# Substitutions in a minibinder against a DUF493 domain-containing protein

The target was a DUF493 domain-containing protein from Gammaproteobacteria.

Target sequence: MCAQEKPIIKFPCDYPIKVIGDATPEFSEHVESVMNRQVGVRKYRKLSEKLSKNNTWVASTFIIKATSEEQVMTLSNCLKDDKCVKMVI

Starting binder sequence: GVSALRRLVDMFEDMYELLVDDEVESEILIERVYYTVMRMYEEIARAVERELARSRSSAERIALRAMKERLDKLIERVEEWYEERRRRLQQ

Folding the sequences together gives this model.
Amino acid sequence: MCAQEKPIIKFPCDYPIKVIGDATPEFSEHVESVMNRQVGVRKYRKLSEKLSKNNTWVASTFIIKATSEEQVMTLSNCLKDDKCVKMVI
Amino acid sequence: GVSALRRLVDMFEDMYELLVDDEVESEILIERVYYTVMRMYEEIARAVERELARSRSSAERIALRAMKERLDKLIERVEEWYEERRRRLQQ
């Protein structure tokens, strides 16, 4: 039984993160600001960016040089601090 | 209510392609996306079924059944996507 299965991630590592929210300049500005502040401009890159069919939503996928689970959790919380961000996966 | 559920289903359909249509081949991300989508489906489907059980309006019941069909079709595509992505990782 795998009722209590937790993925084991060993840090430091290249950690993927997907951020989804409003397809607006405010979203891009917020996400970039948080990534620069929490991760550092030389420690992440955007892997992809997609708009929904009706251009309402945007998804940006990043890979970051993550040093700890705490860093990833803090990053996720900071990304969600603005209502323009709907999901962080 | 029915109108709130409709908005959730519409949003899920709009977002699903952003969630699953990812060219990044990270096993970690694929698993997290799949798990997230399945949990969203389960929550919305459960809410639709509860509203169906409570509804006495023929029009509402027709709309709720249509929502369930939309959700079920999306899940079929999600499963196909997941199996294809898993296959590529095992190459």

All structures and outcomes here were computed predictions, with no binding measurements behind them.

## 1. Met15Gln

Met15Gln, in the binder's first helix, was disfavored by the calculation. Methionine had rested against target Ile20, Trp57 and Met87, whereas glutamine only grazed Trp57 and Met87. The side chains are similar in length, but a polar amide probably suited this hydrophobic patch poorly. The starting sequence remained the working design.

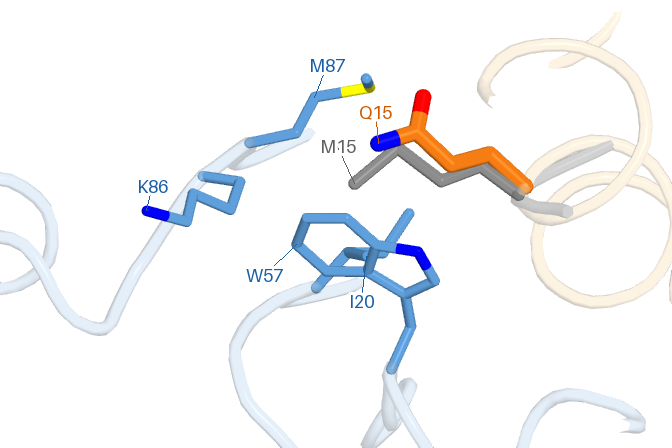
Met15Gln near target Ile20, Trp57 and Met87, with the old side chain gray, the new one orange and target residues blue. Dashes in these pictures mark polar contacts in a single prediction; the text follows the consensus of the predictions, so the two can differ.

## 2. Met40Leu

Met40Leu, in the second helix, made no appreciable difference to the prediction. Both side chains lay against target Met87, suggesting that either hydrophobic shape could serve there. The working design kept methionine.

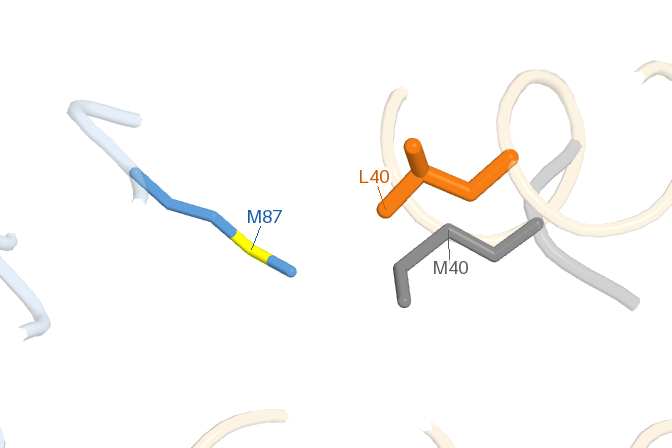
Met40Leu beside target Met87.

## 3. Met11Tyr and Leu29Phe

The calculation favored Met11Tyr in the first helix together with Leu29Phe in the second, and this variant became the working design. Tyrosine preserved methionine's contact with target Trp57. Phenylalanine retained leucine's contact with target Pro16 and also reached Lys18 and Ile89.

Elsewhere, binder Leu18 and Leu19 gained packing against target Ile20 and Ile89, respectively. Target Lys50 acquired a hydrogen bond from the backbone of binder Glu17 but lost its salt bridge to binder Asp21. The aromatic rings may have covered the target's strands more fully, although neither substitution was tested alone.

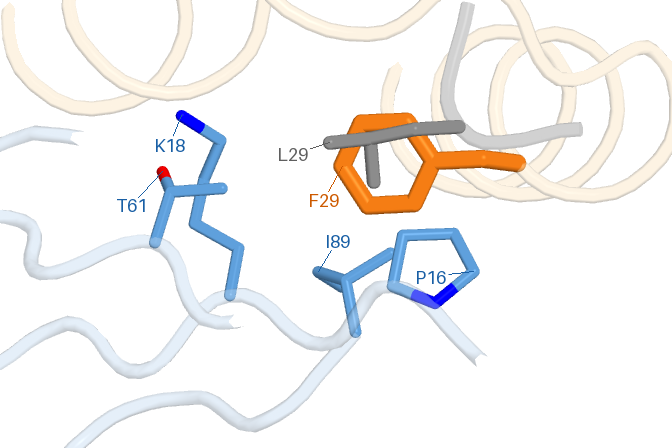
Leu29Phe with target Pro16, Lys18, Thr61 and Ile89.

## 4. Glu17Phe and Val24Ala

Combining Glu17Phe in the first helix with Val24Ala in the following loop had a negative predicted effect. Phenylalanine kept the backbone hydrogen bond to target Lys50 and added packing against Lys50, Ser52 and Lys53. Alanine, however, gave up valine's contact with target Pro16, and binder Glu23 lost a hydrogen bond to target Ser48. The losses in the loop may have outweighed the new packing. Neither substitution was retained.

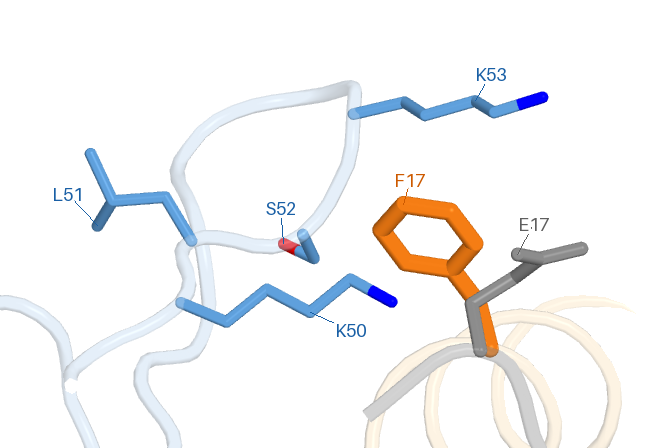
Glu17Phe alongside target Lys50, Leu51, Ser52 and Lys53.

## 5. Asp21Ser

The loop variant Asp21Ser was superior by the score and became the working design. Aspartate had formed a salt bridge with target Lys18; serine hydrogen-bonded to that lysine and nestled against target Lys50. Next door, binder Asp22 took up a salt bridge with target Lys18 and hydrogen bonds to Ser48 and Thr61.

A small, neutral residue may have let the neighboring carboxylate settle into a better polar site. The variant came out ahead even though binder Asp14 and Glu17 lost hydrogen bonds to the target.

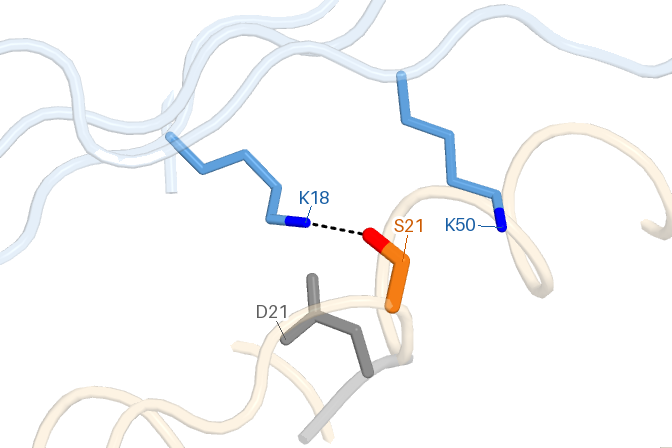
Asp21Ser with target Lys18 and Lys50.

## 6. Ile28Ser and Thr36Ser

Ile28Ser and Thr36Ser, both in the second helix, were jointly disfavored and were dropped. The serines still touched the same target residues, Ile9 and Ile89 respectively, but offered less nonpolar surface. Binder Met15, Leu18 and Leu19 each lost some hydrophobic packing, for which new hydrogen bonds from binder Asp14 apparently did not compensate. This variant could not separate the effects of the two serines.

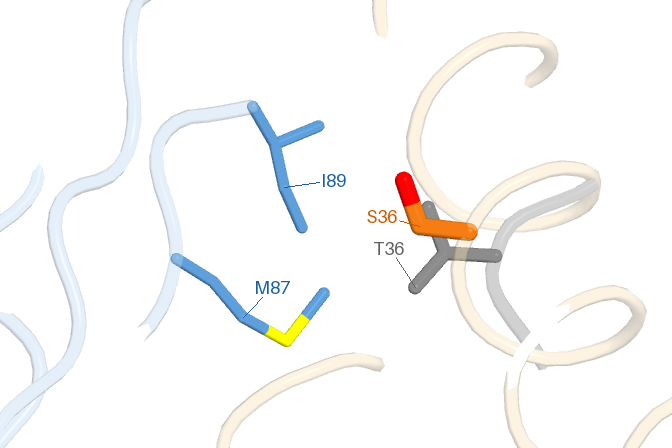
Thr36Ser near target Met87 and Ile89.

## 7. Val37Ile and Ala45Leu

The predicted effect of Val37Ile with Ala45Leu was neutral. Neither of these second-helix positions made lasting contact with the target before or after, so the extra hydrophobic bulk seemed to add nothing to the interface. The working design stayed as it was.

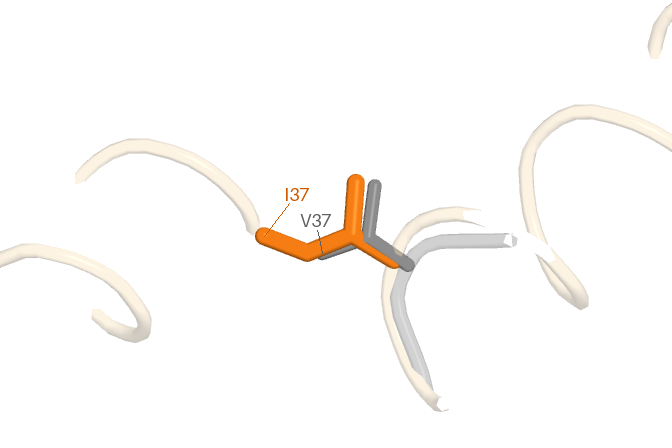
Val37Ile, with no target residue close enough to draw.

## 8. Arg32Tyr and Tyr82Arg

A variant carrying Arg32Tyr in the second helix and Tyr82Arg in the third was inferior by the score and was set aside. Tyrosine at position 32 leaned on target Ile89 as arginine had, while position 82 stayed out of the interface. Binder Tyr35 even gained a contact with target Gln4. These contacts did not explain the decline.

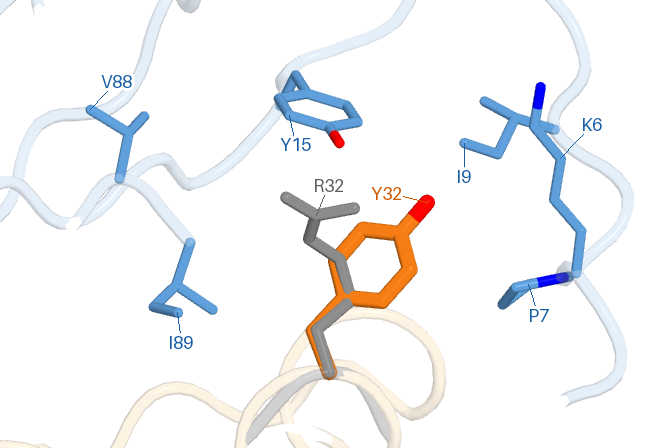
Arg32Tyr among target Pro7, Ile9, Tyr15 and Ile89.

## 9. Met15Val and Met38Phe

The calculation disfavored Met15Val paired with Met38Phe, and both methionines were kept. The shorter valine reached target Met87 but no longer Ile20 or Trp57. Position 38, in the second helix, had no persistent target contact with either side chain. Binder Ser21 also lost its hydrogen bond to target Lys18, although binder Arg32 gained contacts with target Tyr15 and Pro16.

Together with Met15Gln, this suggested that position 15 needed reach as well as hydrophobicity, though Met38Phe may have contributed.

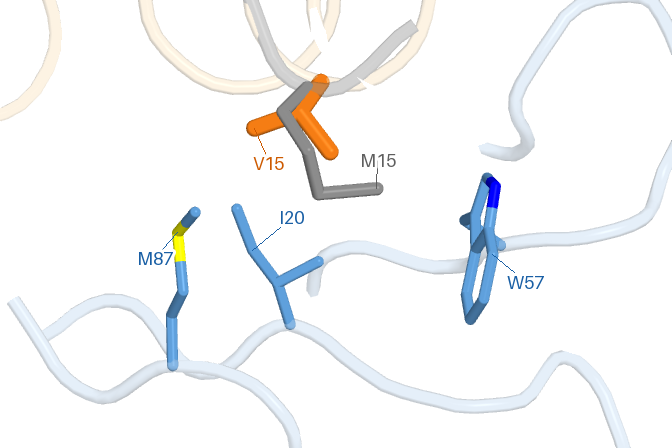
Met15Val facing target Ile20, Trp57 and Met87.

## 10. Val24Ile

Val24Ile was about level with the working design by the score and was not adopted. Isoleucine sat against target Pro16 just as valine had. Valine appeared large enough for this loop contact, since the added carbon found no new partner.

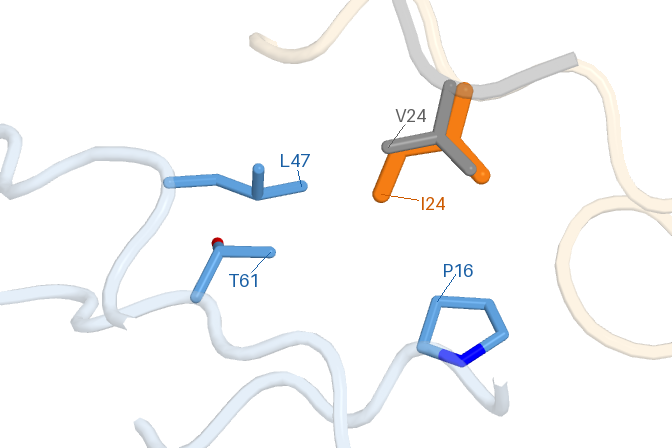
Val24Ile with target Pro16, Leu47 and Thr61.

## 11. Glu69Arg

The calculation was indifferent to Glu69Arg in the third helix. Neither side chain engaged the target, which probably explained why even a charge reversal mattered so little. Glutamate was retained.

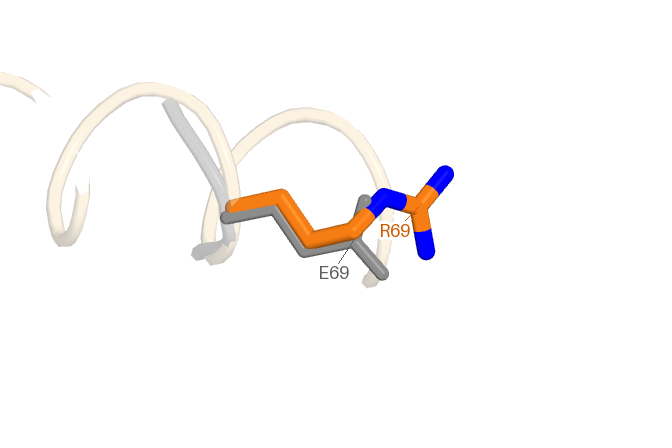
Glu69Arg, with no target residue within drawing range.

## 12. Ser21Gly and Tyr35Leu

For Ser21Gly in the loop with Tyr35Leu in the second helix, the predicted effect was negative. Glycine lost serine's contacts with target Lys18 and Lys50. Binder Asp22 also lost its bonds to target Lys18, Ser48 and Thr61, and binder Glu23 paired with Lys18 instead.

Glycine's flexibility may have unsettled the loop. Position 35 had no stable target contact in either form, but an indirect effect of Tyr35Leu could not be excluded. Both substitutions were discarded.

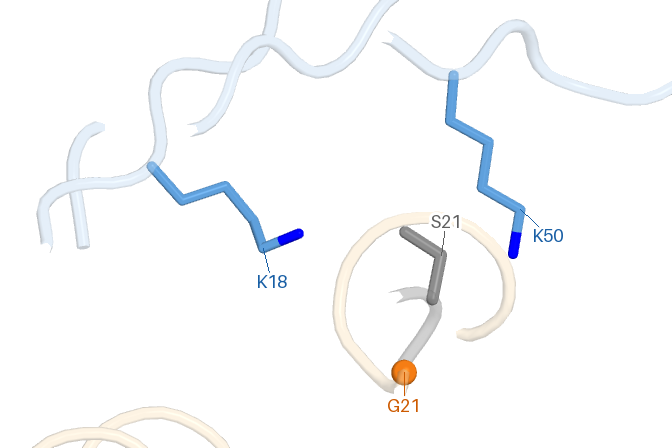
Ser21Gly near target Lys18 and Lys50.

## 13. Ile28Ser

On its own, Ile28Ser was disfavored by the calculation, so isoleucine stayed. Serine maintained contact with target Ile9 and added Pro7. In the first helix, however, binder Leu18 parted from target Ile20, and binder Leu19 from target Met87 and Ile89.

Isoleucine may have helped seat the binder so that those leucines met the hydrophobic patch. The earlier decline with both serines therefore need not have involved Thr36Ser.

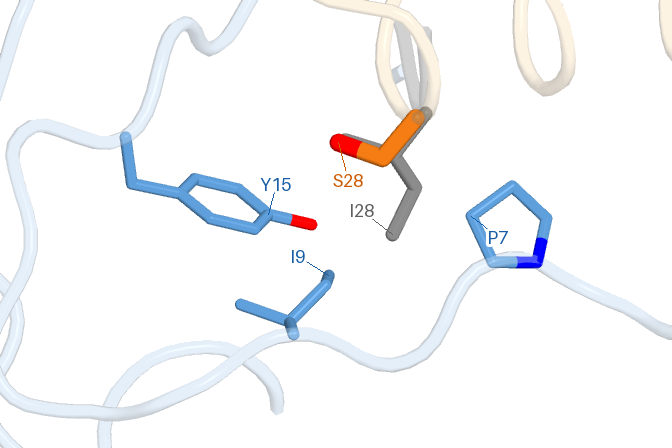
Ile28Ser beside target Pro7, Ile9 and Tyr15.

## 14. Val37Ile

Val37Ile alone left the prediction essentially unchanged, as it had alongside Ala45Leu. The position remained off the interface, and a new contact between binder Ile28 and target Pro7 brought no evident benefit. The working design kept valine.

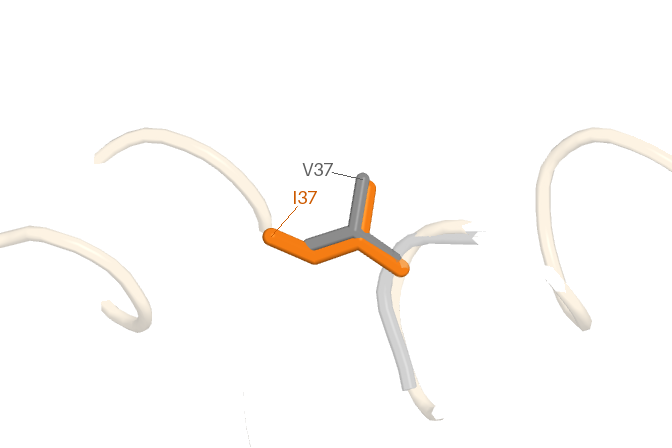
Val37Ile in the binder, with no target residue near enough to show.

## 15. Leu5Met

Leu5Met, early in the first helix, was neither favored nor disfavored. It exchanged similar hydrophobic side chains at a position with no sustained target contact, and it was not carried forward.

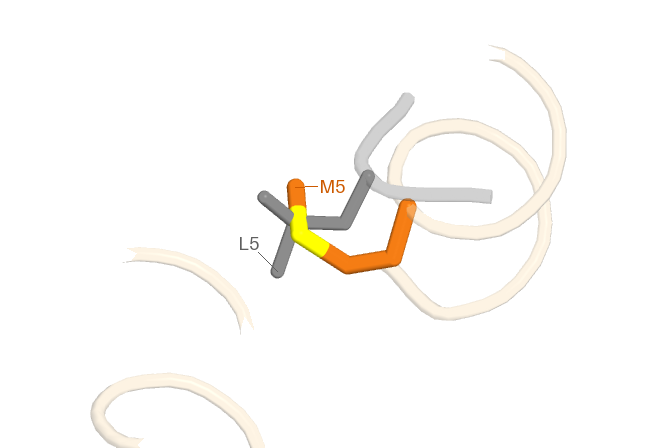
Leu5Met, with the target too distant to be drawn.

## 16. Tyr35Ile

Tyr35Ile had a strongly negative predicted effect and was rejected. Neither residue held a consistent target contact, so direct interactions did not account for the size of the drop. Elsewhere, binder Leu18 lost target Ile20, binder Leu19 lost target Ile89, and binder Glu23 replaced Asp22 as the partner of target Lys18.

The same salt-bridge exchange had appeared in the variant containing Tyr35Leu. Tyrosine may have supported the binder's fold or orientation in a way that these aliphatic residues could not.

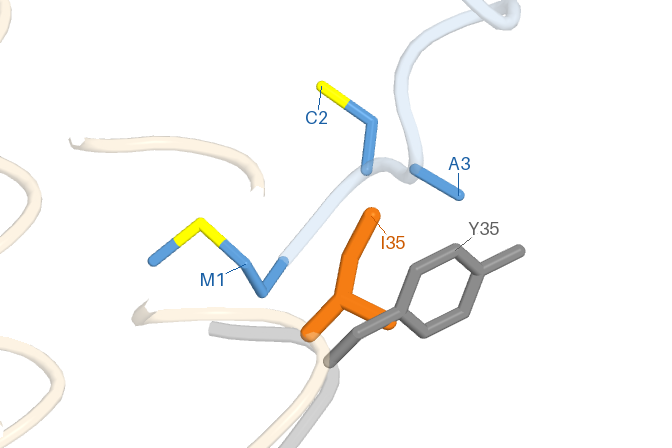
Tyr35Ile with target Met1, Cys2 and Ala3.

## 17. Asp22Trp

The loop variant Asp22Trp was far inferior by the score, and aspartate was kept. Tryptophan lay against target Lys18 and Ile89 but gave up the salt bridge to Lys18 and the hydrogen bonds to Ser48 and Thr61. Binder Met15 and Leu19 also lost target Met87, and binder Leu18 lost target Ile20. The bulky, uncharged ring probably both removed a polar anchor and displaced the neighboring packing.

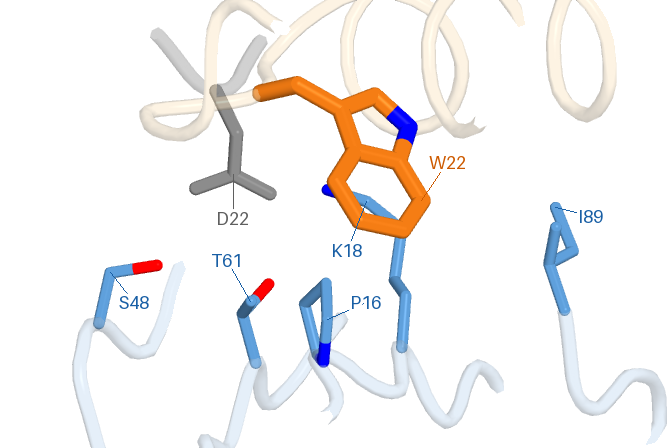
Asp22Trp among target Lys18, Ser48, Thr61 and Ile89.

## The final design

The best design overall came from variant 5 and carried Met11Tyr, Asp21Ser and Leu29Phe. It was far superior to the start by the score, and its interface was predicted with confidence.

Final binder sequence: GVSALRRLVDYFEDMYELLVSDEVESEIFIERVYYTVMRMYEEIARAVERELARSRSSAERIALRAMKERLDKLIERVEEWYEERRRRLQQ

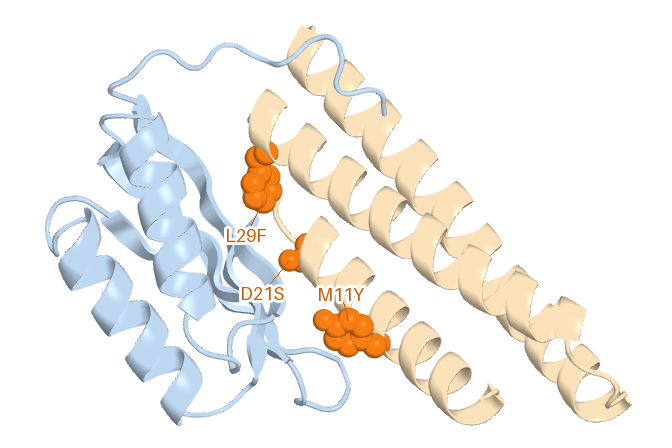
The final complex, with the target pale blue, the binder pale orange and side chains that differ from the start as orange spheres.

## What the predictions favored for this target

The predictions favored hydrophobic coverage of target Ile20, Trp57, Met87 and Ile89, supplied by binder Met15, Leu18 and Leu19. Position 15 did best with a long, nonpolar side chain. Binder Tyr11 and Phe29 were favored as a pair, placing aromatic rings against target Trp57 and against Pro16 and Lys18, respectively. Binder position 24 accepted valine or isoleucine, and position 40 methionine or leucine.

In the binder's loop, the preferred arrangement was a small hydrogen-bonding serine at 21 beside a negatively charged aspartate at 22. Both engaged target Lys18, and the aspartate also bonded to target Ser48 and Thr61.

The calculations argued most strongly against tryptophan at binder position 22 and isoleucine in place of Tyr35, even though that tyrosine lacked a lasting target contact. They also disfavored glutamine at 15 and serine at 28. Shrinking positions 15, 21 or 24 looked unfavorable too, but only on the evidence of paired substitutions. Overall, the predictions favored keeping the hydrophobic patch covered and the polar loop anchored over gaining contacts at the edges.